# Mutating a minibinder against a SecDF P1 head subdomain

The target is a SecDF P1 head subdomain-containing protein from *Nioella* sp., and the sequence used here may be just one domain of it.

Target sequence: MLLALVVGLSSNASSEPMPGGAEIILTAQGQIYTIPVDQIASVVARTGEFTGTPVVELELSAEGAVLLAQVTTAHLNQQLDLAVCGDVLMSPTVREPITGGSLLISGGFSMEEATTLAGRIAGQVPCG

Starting binder, a 70-residue minibinder: QISLSDRVVLVLFADDDDGRFYALSDRPLPIGRRYELSDGSTAVAERQARRRSAGRERYLTQFRWEPPPQ

Co-folded model of the target and the binder:
Amino acid sequence: MLLALVVGLSSNASSEPMPGGAEIILTAQGQIYTIPVDQIASVVARTGEFTGTPVVELELSAEGAVLLAQVTTAHLNQQLDLAVCGDVLMSPTVREPITGGSLLISGGFSMEEATTLAGRIAGQVPCG
Amino acid sequence: QISLSDRVVLVLFADDDDGRFYALSDRPLPIGRRYELSDGSTAVAERQARRRSAGRERYLTQFRWEPPPQ
Repeated sequence: MLLALVVGLSSNASSEPMPGGAEIILTAQGQIYTIPVDQIASVVARTGEFTGTPVVELELSAEGAVLLAQVTTAHLNQQLDLAVCGDVLMSPTVREPITGGSLLISGGFSMEEATTLAGRIAGQVPCG
Repeated sequence: QISLSDRVVLVLFADDDDGRFYALSDRPLPIGRRYELSDGSTAVAERQARRRSAGRERYLTQFRWEPPPQ
């Protein structure tokens, strides 16, 4: 089976095999949105500034930032589920559109879990 | 009335039992300042930390959302 022949068009530089890693899935009001891994510019696990607990901090590409801004604008005052690898990690209510392409994911996980999650979002660790 | 959306990159709530959320900005935001959110509600800047992000000096601000009157 040759790479599943996912010729899925990366709107970015080149076609690459789809990693076995995670996509970020956003769900609100029955609408499903996908942030593909090639729209993640950076992701890091670190200790949260104010809580002292682990967080995953990510920056999206310009294209990802536009998508996130559109989604959060369309779903103002609605609950938005954020899922990675099929696990809903947080379900905040959108009080303000996110226009700068930055996300902070906190969900009561250990540093080991946060590091693994960051690797999954970056396409370096498979979901399984 | 100062609109928050003109000042920040907004991040999602991590745990909103207390009505807190976090935003990044390129400029510091005065603590205690109230900001109007896009839904017409208000949030108050509670704490702020300087941080370098993507090669730039940025500011992470913890906000407390003020629920509308009951």

The target's site combines strands and loops. The strands present charged Arg46, Glu57 and Glu59, along with Met90, Ser102, Leu103 and Leu104. The loops supply Glu49 and Phe50, Leu76 and Asn77, and a stretch from Ser91 to Gly101 that includes Arg95, Glu96 and Ile98.

Every structure and binding effect described here is a computed prediction, not a measurement. Each round mutates the incumbent, the best binder so far, and compares the variant with it.

## Round 1: A49R

A49R ranks about the same as the starting design, which remains the incumbent. On the binder's fourth strand, Ala49 rests against target Glu49 and Phe50. Arginine keeps that packing and adds a hydrogen bond to the backbone of target Glu49, with no evident benefit.

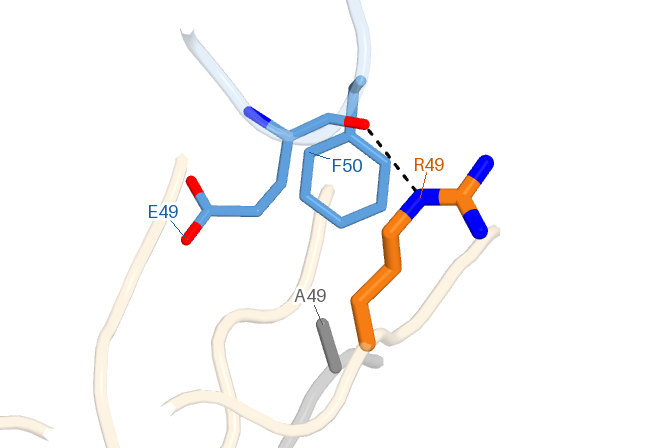
A49R beside target Glu49 and Phe50, with the old side chain in gray, the new one in orange and target residues in blue. Throughout, dashed lines are the polar contacts of just the one model drawn; the text counts only contacts that most of the models share.

## Round 2: L10G + L24Y

With L10G + L24Y, the binder ranks better, and both mutations are carried forward. Leu10, on its first strand, packs against target Glu96 and Ile98, whereas glycine only grazes target Thr99. On the second strand, Leu24 hardly reaches target Glu59 and Ser102, but tyrosine packs against target Glu57 and hydrogen-bonds to it.

A hydroxyl suits an acidic neighbor, and removing a side chain may let the first strand settle differently. Either change could account for the gain.

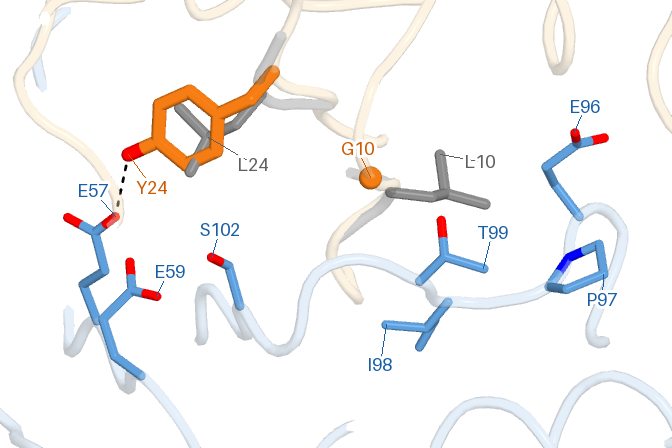
L10G + L24Y with target Glu57, Glu59, Glu96, Ile98, Thr99 and Ser102.

## Round 3: L12G + Y24L

L12G + Y24L ranks level with the incumbent and is not kept. On the binder's first strand, glycine gives up the packing of Leu12 against target Ser102 and Leu104. Restoring Leu24 removes the bond to target Glu57.

New contacts elsewhere, including binder Phe13 with target Val94 and binder Phe21 with target Arg95, may compensate. The tyrosine's hydrogen bond appears dispensable, at least alongside Gly12.

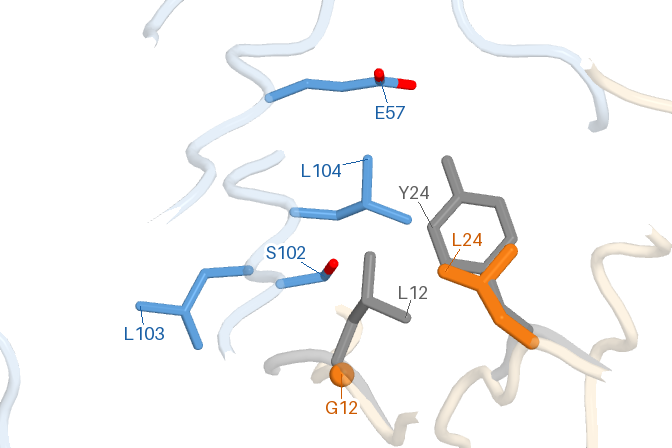
L12G + Y24L with target Glu57, Ser102, Leu103 and Leu104.

## Round 4: F13Y + L37N

The pair F13Y + L37N ranks worse and is dropped. In the incumbent, the binder's loop residue Phe13 sits among target Leu80, Leu82, Met90, Pro92, Ile98 and Leu103. Tyrosine makes only glancing contact with target Met90, Leu104 and Ser106, perhaps because its hydroxyl is poorly suited to that hydrophobic pocket.

Position 37, on the binder's third strand, just brushes target Arg95 and Glu96 as either leucine or asparagine. Even so, it may share the blame.

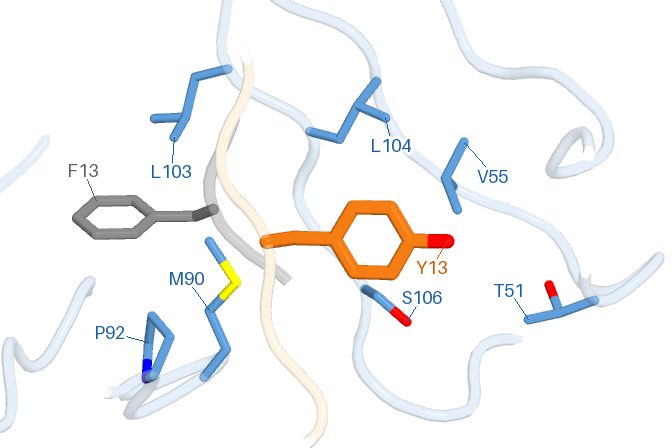
F13Y with target Met90, Pro92, Leu103, Leu104 and Ser106.

## Round 5: F13L + L37K

F13L + L37K also ranks worse, so the incumbent stands. Binder Leu13 retains part of the pocket, touching target Pro92, Ile98 and Leu103, and forms a backbone hydrogen bond with target Leu104. Binder Lys37 gains a salt bridge to target Glu96 and a hydrogen bond to the backbone of target Arg95.

New polar bonds need not repay the cost of stripping water from a charged group. This round and the previous one both replace binder Leu37 with a polar residue, so neither isolates position 13.

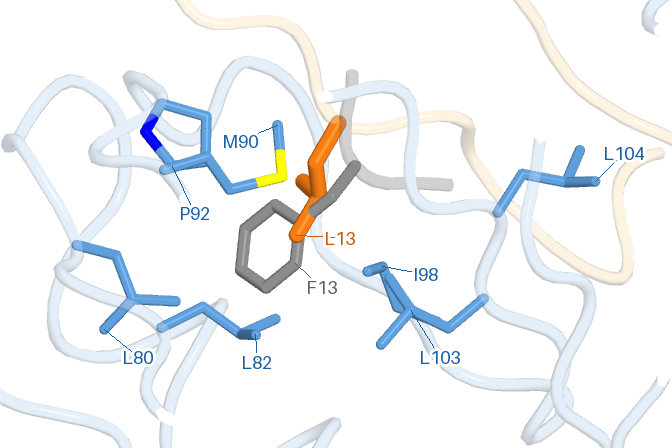
F13L with target Leu80, Leu82, Met90, Pro92, Ile98, Leu103 and Leu104.

## Round 6: Y22V + S38R

Combining Y22V + S38R gives a variant that ranks worse and is set aside. Tyr22, on the binder's second strand, spans target Phe50 and Leu104, while the shorter valine reaches only Phe50. In a binder loop, Arg38 keeps the backbone bond to target Glu96 and packs against target Leu76, Glu96 and Pro97, but loses serine's side-chain bond to Glu96.

Lost aromatic coverage is a plausible cause, though the bulk of arginine could also contribute.

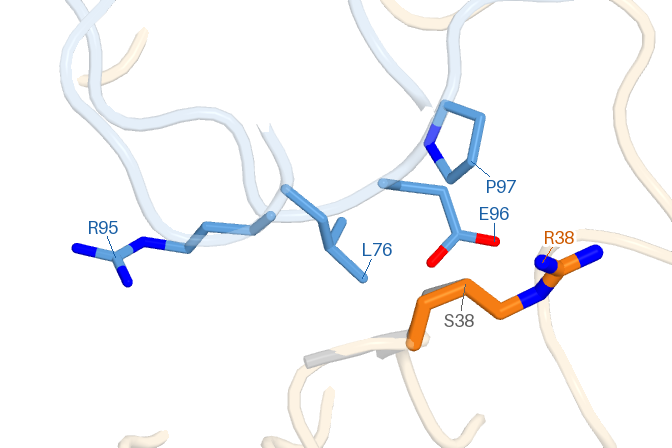
S38R with target Leu76, Arg95, Glu96 and Pro97.

## Round 7: D16L

D16L leaves the ranking essentially unchanged and is not adopted. The binder's loop residue Asp16 has no stable contact with the target, and leucine merely skims target Ser106. A hydrophobic side chain probably offers little when it has so little to pack against.

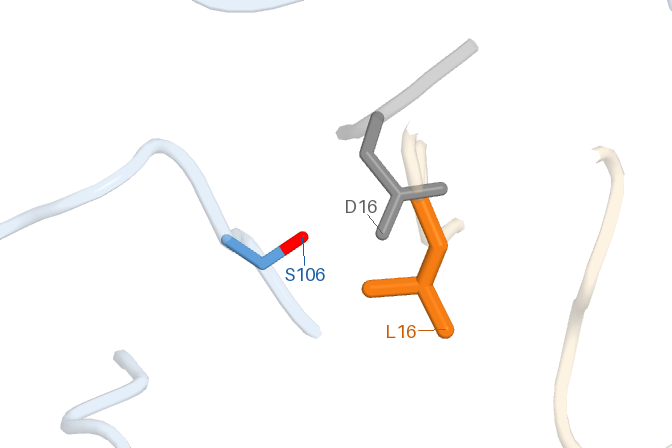
D16L near target Ser106.

## Round 8: D15Y

For D15Y the result is a near tie, and the incumbent stays. In the same binder loop, Asp15 touches target Met90 and hydrogen-bonds to target Ser106. Tyrosine extends the packing to target Pro92 and bonds to Ser106 through the backbone.

Meanwhile, binder Arg51 loses its packing against target Glu49, and binder Ser53 its bond to target Glu59. These losses may cancel the local gain.

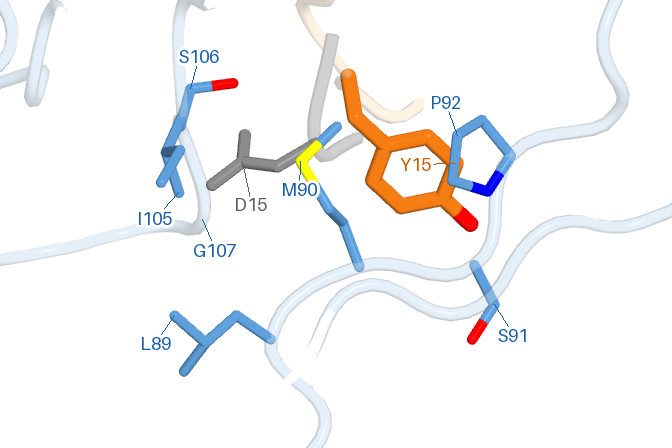
D15Y with target Met90, Pro92 and Ser106.

## Round 9: S38A

S38A ranks about equal to the incumbent, which keeps its serine. Alanine cannot make the side-chain hydrogen bond to target Glu96. It does preserve the backbone bond to that residue, add another with target Arg95, and pack against target Leu76, Glu96 and Pro97. This suggests that the binder's loop can manage without the hydroxyl.

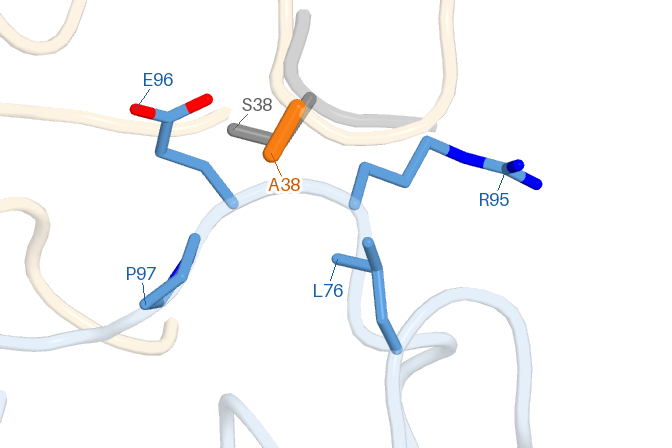
S38A with target Leu76, Arg95, Glu96 and Pro97.

## Round 10: A54R

A54R ranks better and becomes the incumbent. From a binder loop, Ala54 scarcely reaches target Glu59. Arginine packs against that glutamate, forms a salt bridge with it and hydrogen-bonds to the backbone of target Leu60.

Contacts also shift around binder positions 37 to 39, where Asp39 now hydrogen-bonds to target Asn77. The improvement belongs to this single mutation, most likely because a long, positive side chain can reach an underused acidic partner.

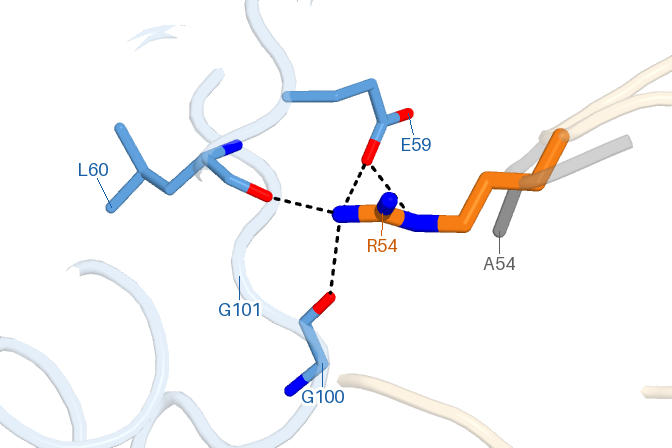
A54R with target Glu59, Leu60, Gly100 and Gly101.

## Round 11: D39A

The D39A variant ranks far worse and is discarded. Alanine removes the carboxylate through which the binder's loop hydrogen-bonds to target Asn77, and the complex can no longer be modelled with confidence.

Binder Asp39 may anchor this edge of the interface or shape its own loop. Without a reliable pose, the mechanism remains uncertain.

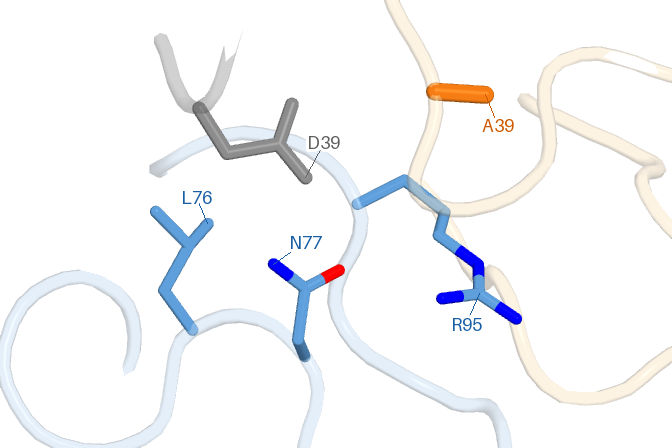
D39A overlaid on the incumbent's pose, with target Leu76, Asn77 and Arg95.

## Round 12: V9Q

V9Q ranks worse, and valine stays. Both residues make only faint contact with target Gly100 from the binder's first strand, so direct contacts do not explain the result.

Elsewhere, binder Leu37 loses its packing against target Glu96, and binder Arg54 its bond to target Leu60. Valine favors strand structure and may help position the binder's sheet.

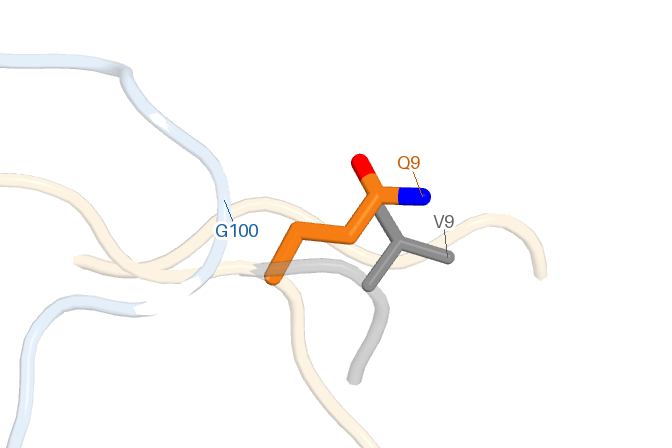
V9Q near target Gly100.

## Round 13: L12M + Q48N

Together, L12M + Q48N rank worse and are not retained. Binder Met12 keeps leucine's packing against target Ser102 and Leu104 and also reaches target Glu57. On the binder's fourth strand, position 48 is only just in touch with target Phe50 before and after.

The backbone hydrogen bond between binder Phe13 and target Leu104 disappears. That loss may outweigh the extra packing, but it cannot be assigned to either mutation alone.

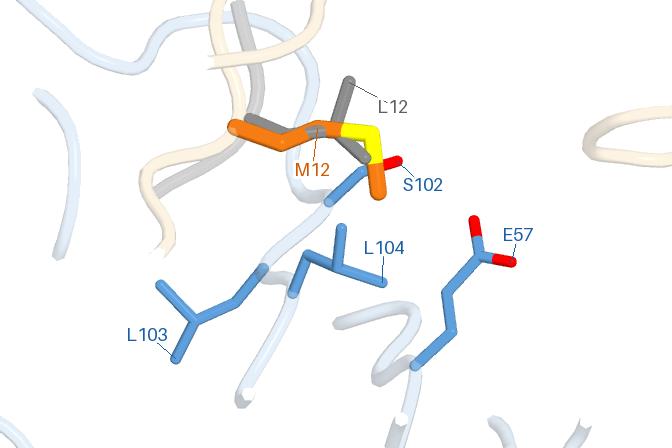
L12M with target Glu57, Ser102, Leu103 and Leu104.

## Round 14: V11L + R47L

V11L + R47L ranks worse than the incumbent, which is unchanged. On the binder's first strand, Val11 packs against target Glu96 and Ile98, while leucine keeps only Glu96. On the fourth strand, Leu47 still lies against target Phe50 but lacks arginine's charge and its hydrogen bond to that residue's backbone. Poorer fit at either position could be responsible.

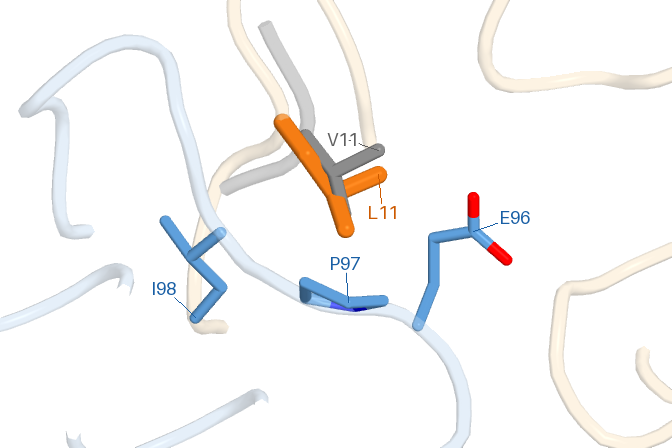
V11L with target Glu96, Pro97 and Ile98.

## Round 15: G10A + F13G + S53H

G10A + F13G + S53H ranks better, and all three mutations enter the incumbent. Binder Ala10 packs against target Gly100, which glycine only grazes. Binder Gly13 abandons the hydrophobic pocket and the backbone bond to target Leu104, keeping a trace of contact with target Ile98. On the binder's fourth strand, His53 hydrogen-bonds to target Glu59 and Ser102, where serine hardly reaches Glu59.

Binder Val11 also gains a backbone hydrogen bond with target Thr99. Closer strand pairing and the histidine's bonds may make up for the lost ring, although no mutation can be credited alone. Filling the pocket is evidently not required in this combination.

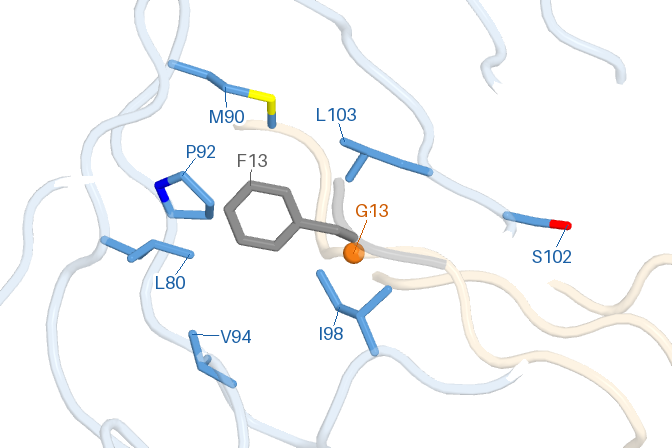
F13G with target Leu80, Met90, Pro92, Ile98 and Leu103.

## Round 16: R47D

With R47D, the design ranks far worse, so arginine is retained. Binder Asp47 still touches target Phe50 but loses the hydrogen bond to its backbone, and binder Leu60 loses contact with target Glu49. The mutation also puts a negative charge beside the target loop carrying Glu49, so repulsion may contribute to the large drop.

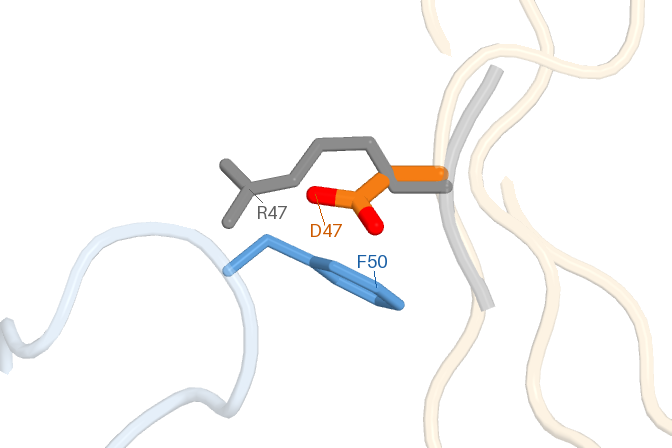
R47D beside target Phe50.

## Round 17: Y22W + R47K

Y22W + R47K ranks much like the incumbent and is not taken up. Binder Trp22 spans target Phe50 and Leu104 just as tyrosine does. Binder Lys47 packs against target Phe50 without arginine's backbone hydrogen bond.

Read alongside the leucine and aspartate variants, this suggests that positive charge at position 47 matters more than that bond. The tryptophan, or a new salt bridge between binder Asp18 and target Arg95, could be masking a cost.

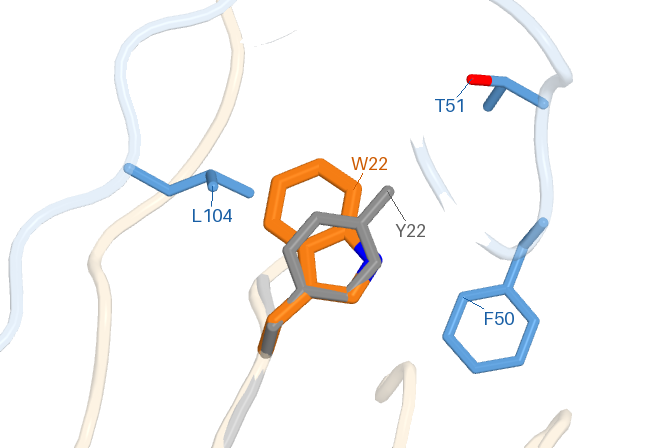
Y22W with target Phe50, Thr51 and Leu104.

## The resulting design

The best design overall is the incumbent from round 15. It carries L10A + F13G + L24Y + S53H + A54R relative to the start, ranks far better than that design, and has a confidently predicted interface.

Final sequence: QISLSDRVVAVLGADDDDGRFYAYSDRPLPIGRRYELSDGSTAVAERQARRRHRGRERYLTQFRWEPPPQ

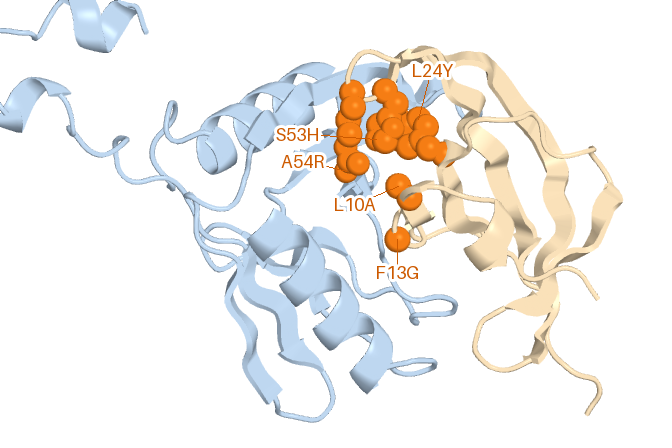
The whole final complex, with the target in pale blue, the binder in pale orange and side chains that differ from the start as orange spheres.

## What this target wants from a binder

The predictions favor positive charge toward the target's acidic surface. Binder Arg54 pairs with target Glu59 and is the one improvement isolated by a single mutation. Binder Arg51 bridges target Glu49 and Glu57, though it is never varied. Position 47 is best kept basic, beside target Phe50. At the other edge, the predictions strongly favor keeping binder Asp39, the partner of target Asn77.

Along the binder's first strand, the favored arrangement is Val9, a small residue at 10 and Val11 running beside target Glu96 to Gly100, with Leu12 against target Leu104. Gly13 and the hydrogen-bonding His53 are supported only as a set with Ala10. An aromatic residue at binder position 22 appears to suit target Phe50 and Leu104, and Tyr24 offers a hydroxyl to target Glu57 without being clearly necessary. Serine or alanine serves at binder position 38.

The clearest changes to avoid in the binder are aspartate at 47 and alanine at 39, followed by glutamine at 9. Polar residues at 37, valine at 22, leucine at 11 and methionine at 12 are suspect, but appear only in paired mutations. Extra contacts from binder positions 15, 16 and 49 bring no predicted gain.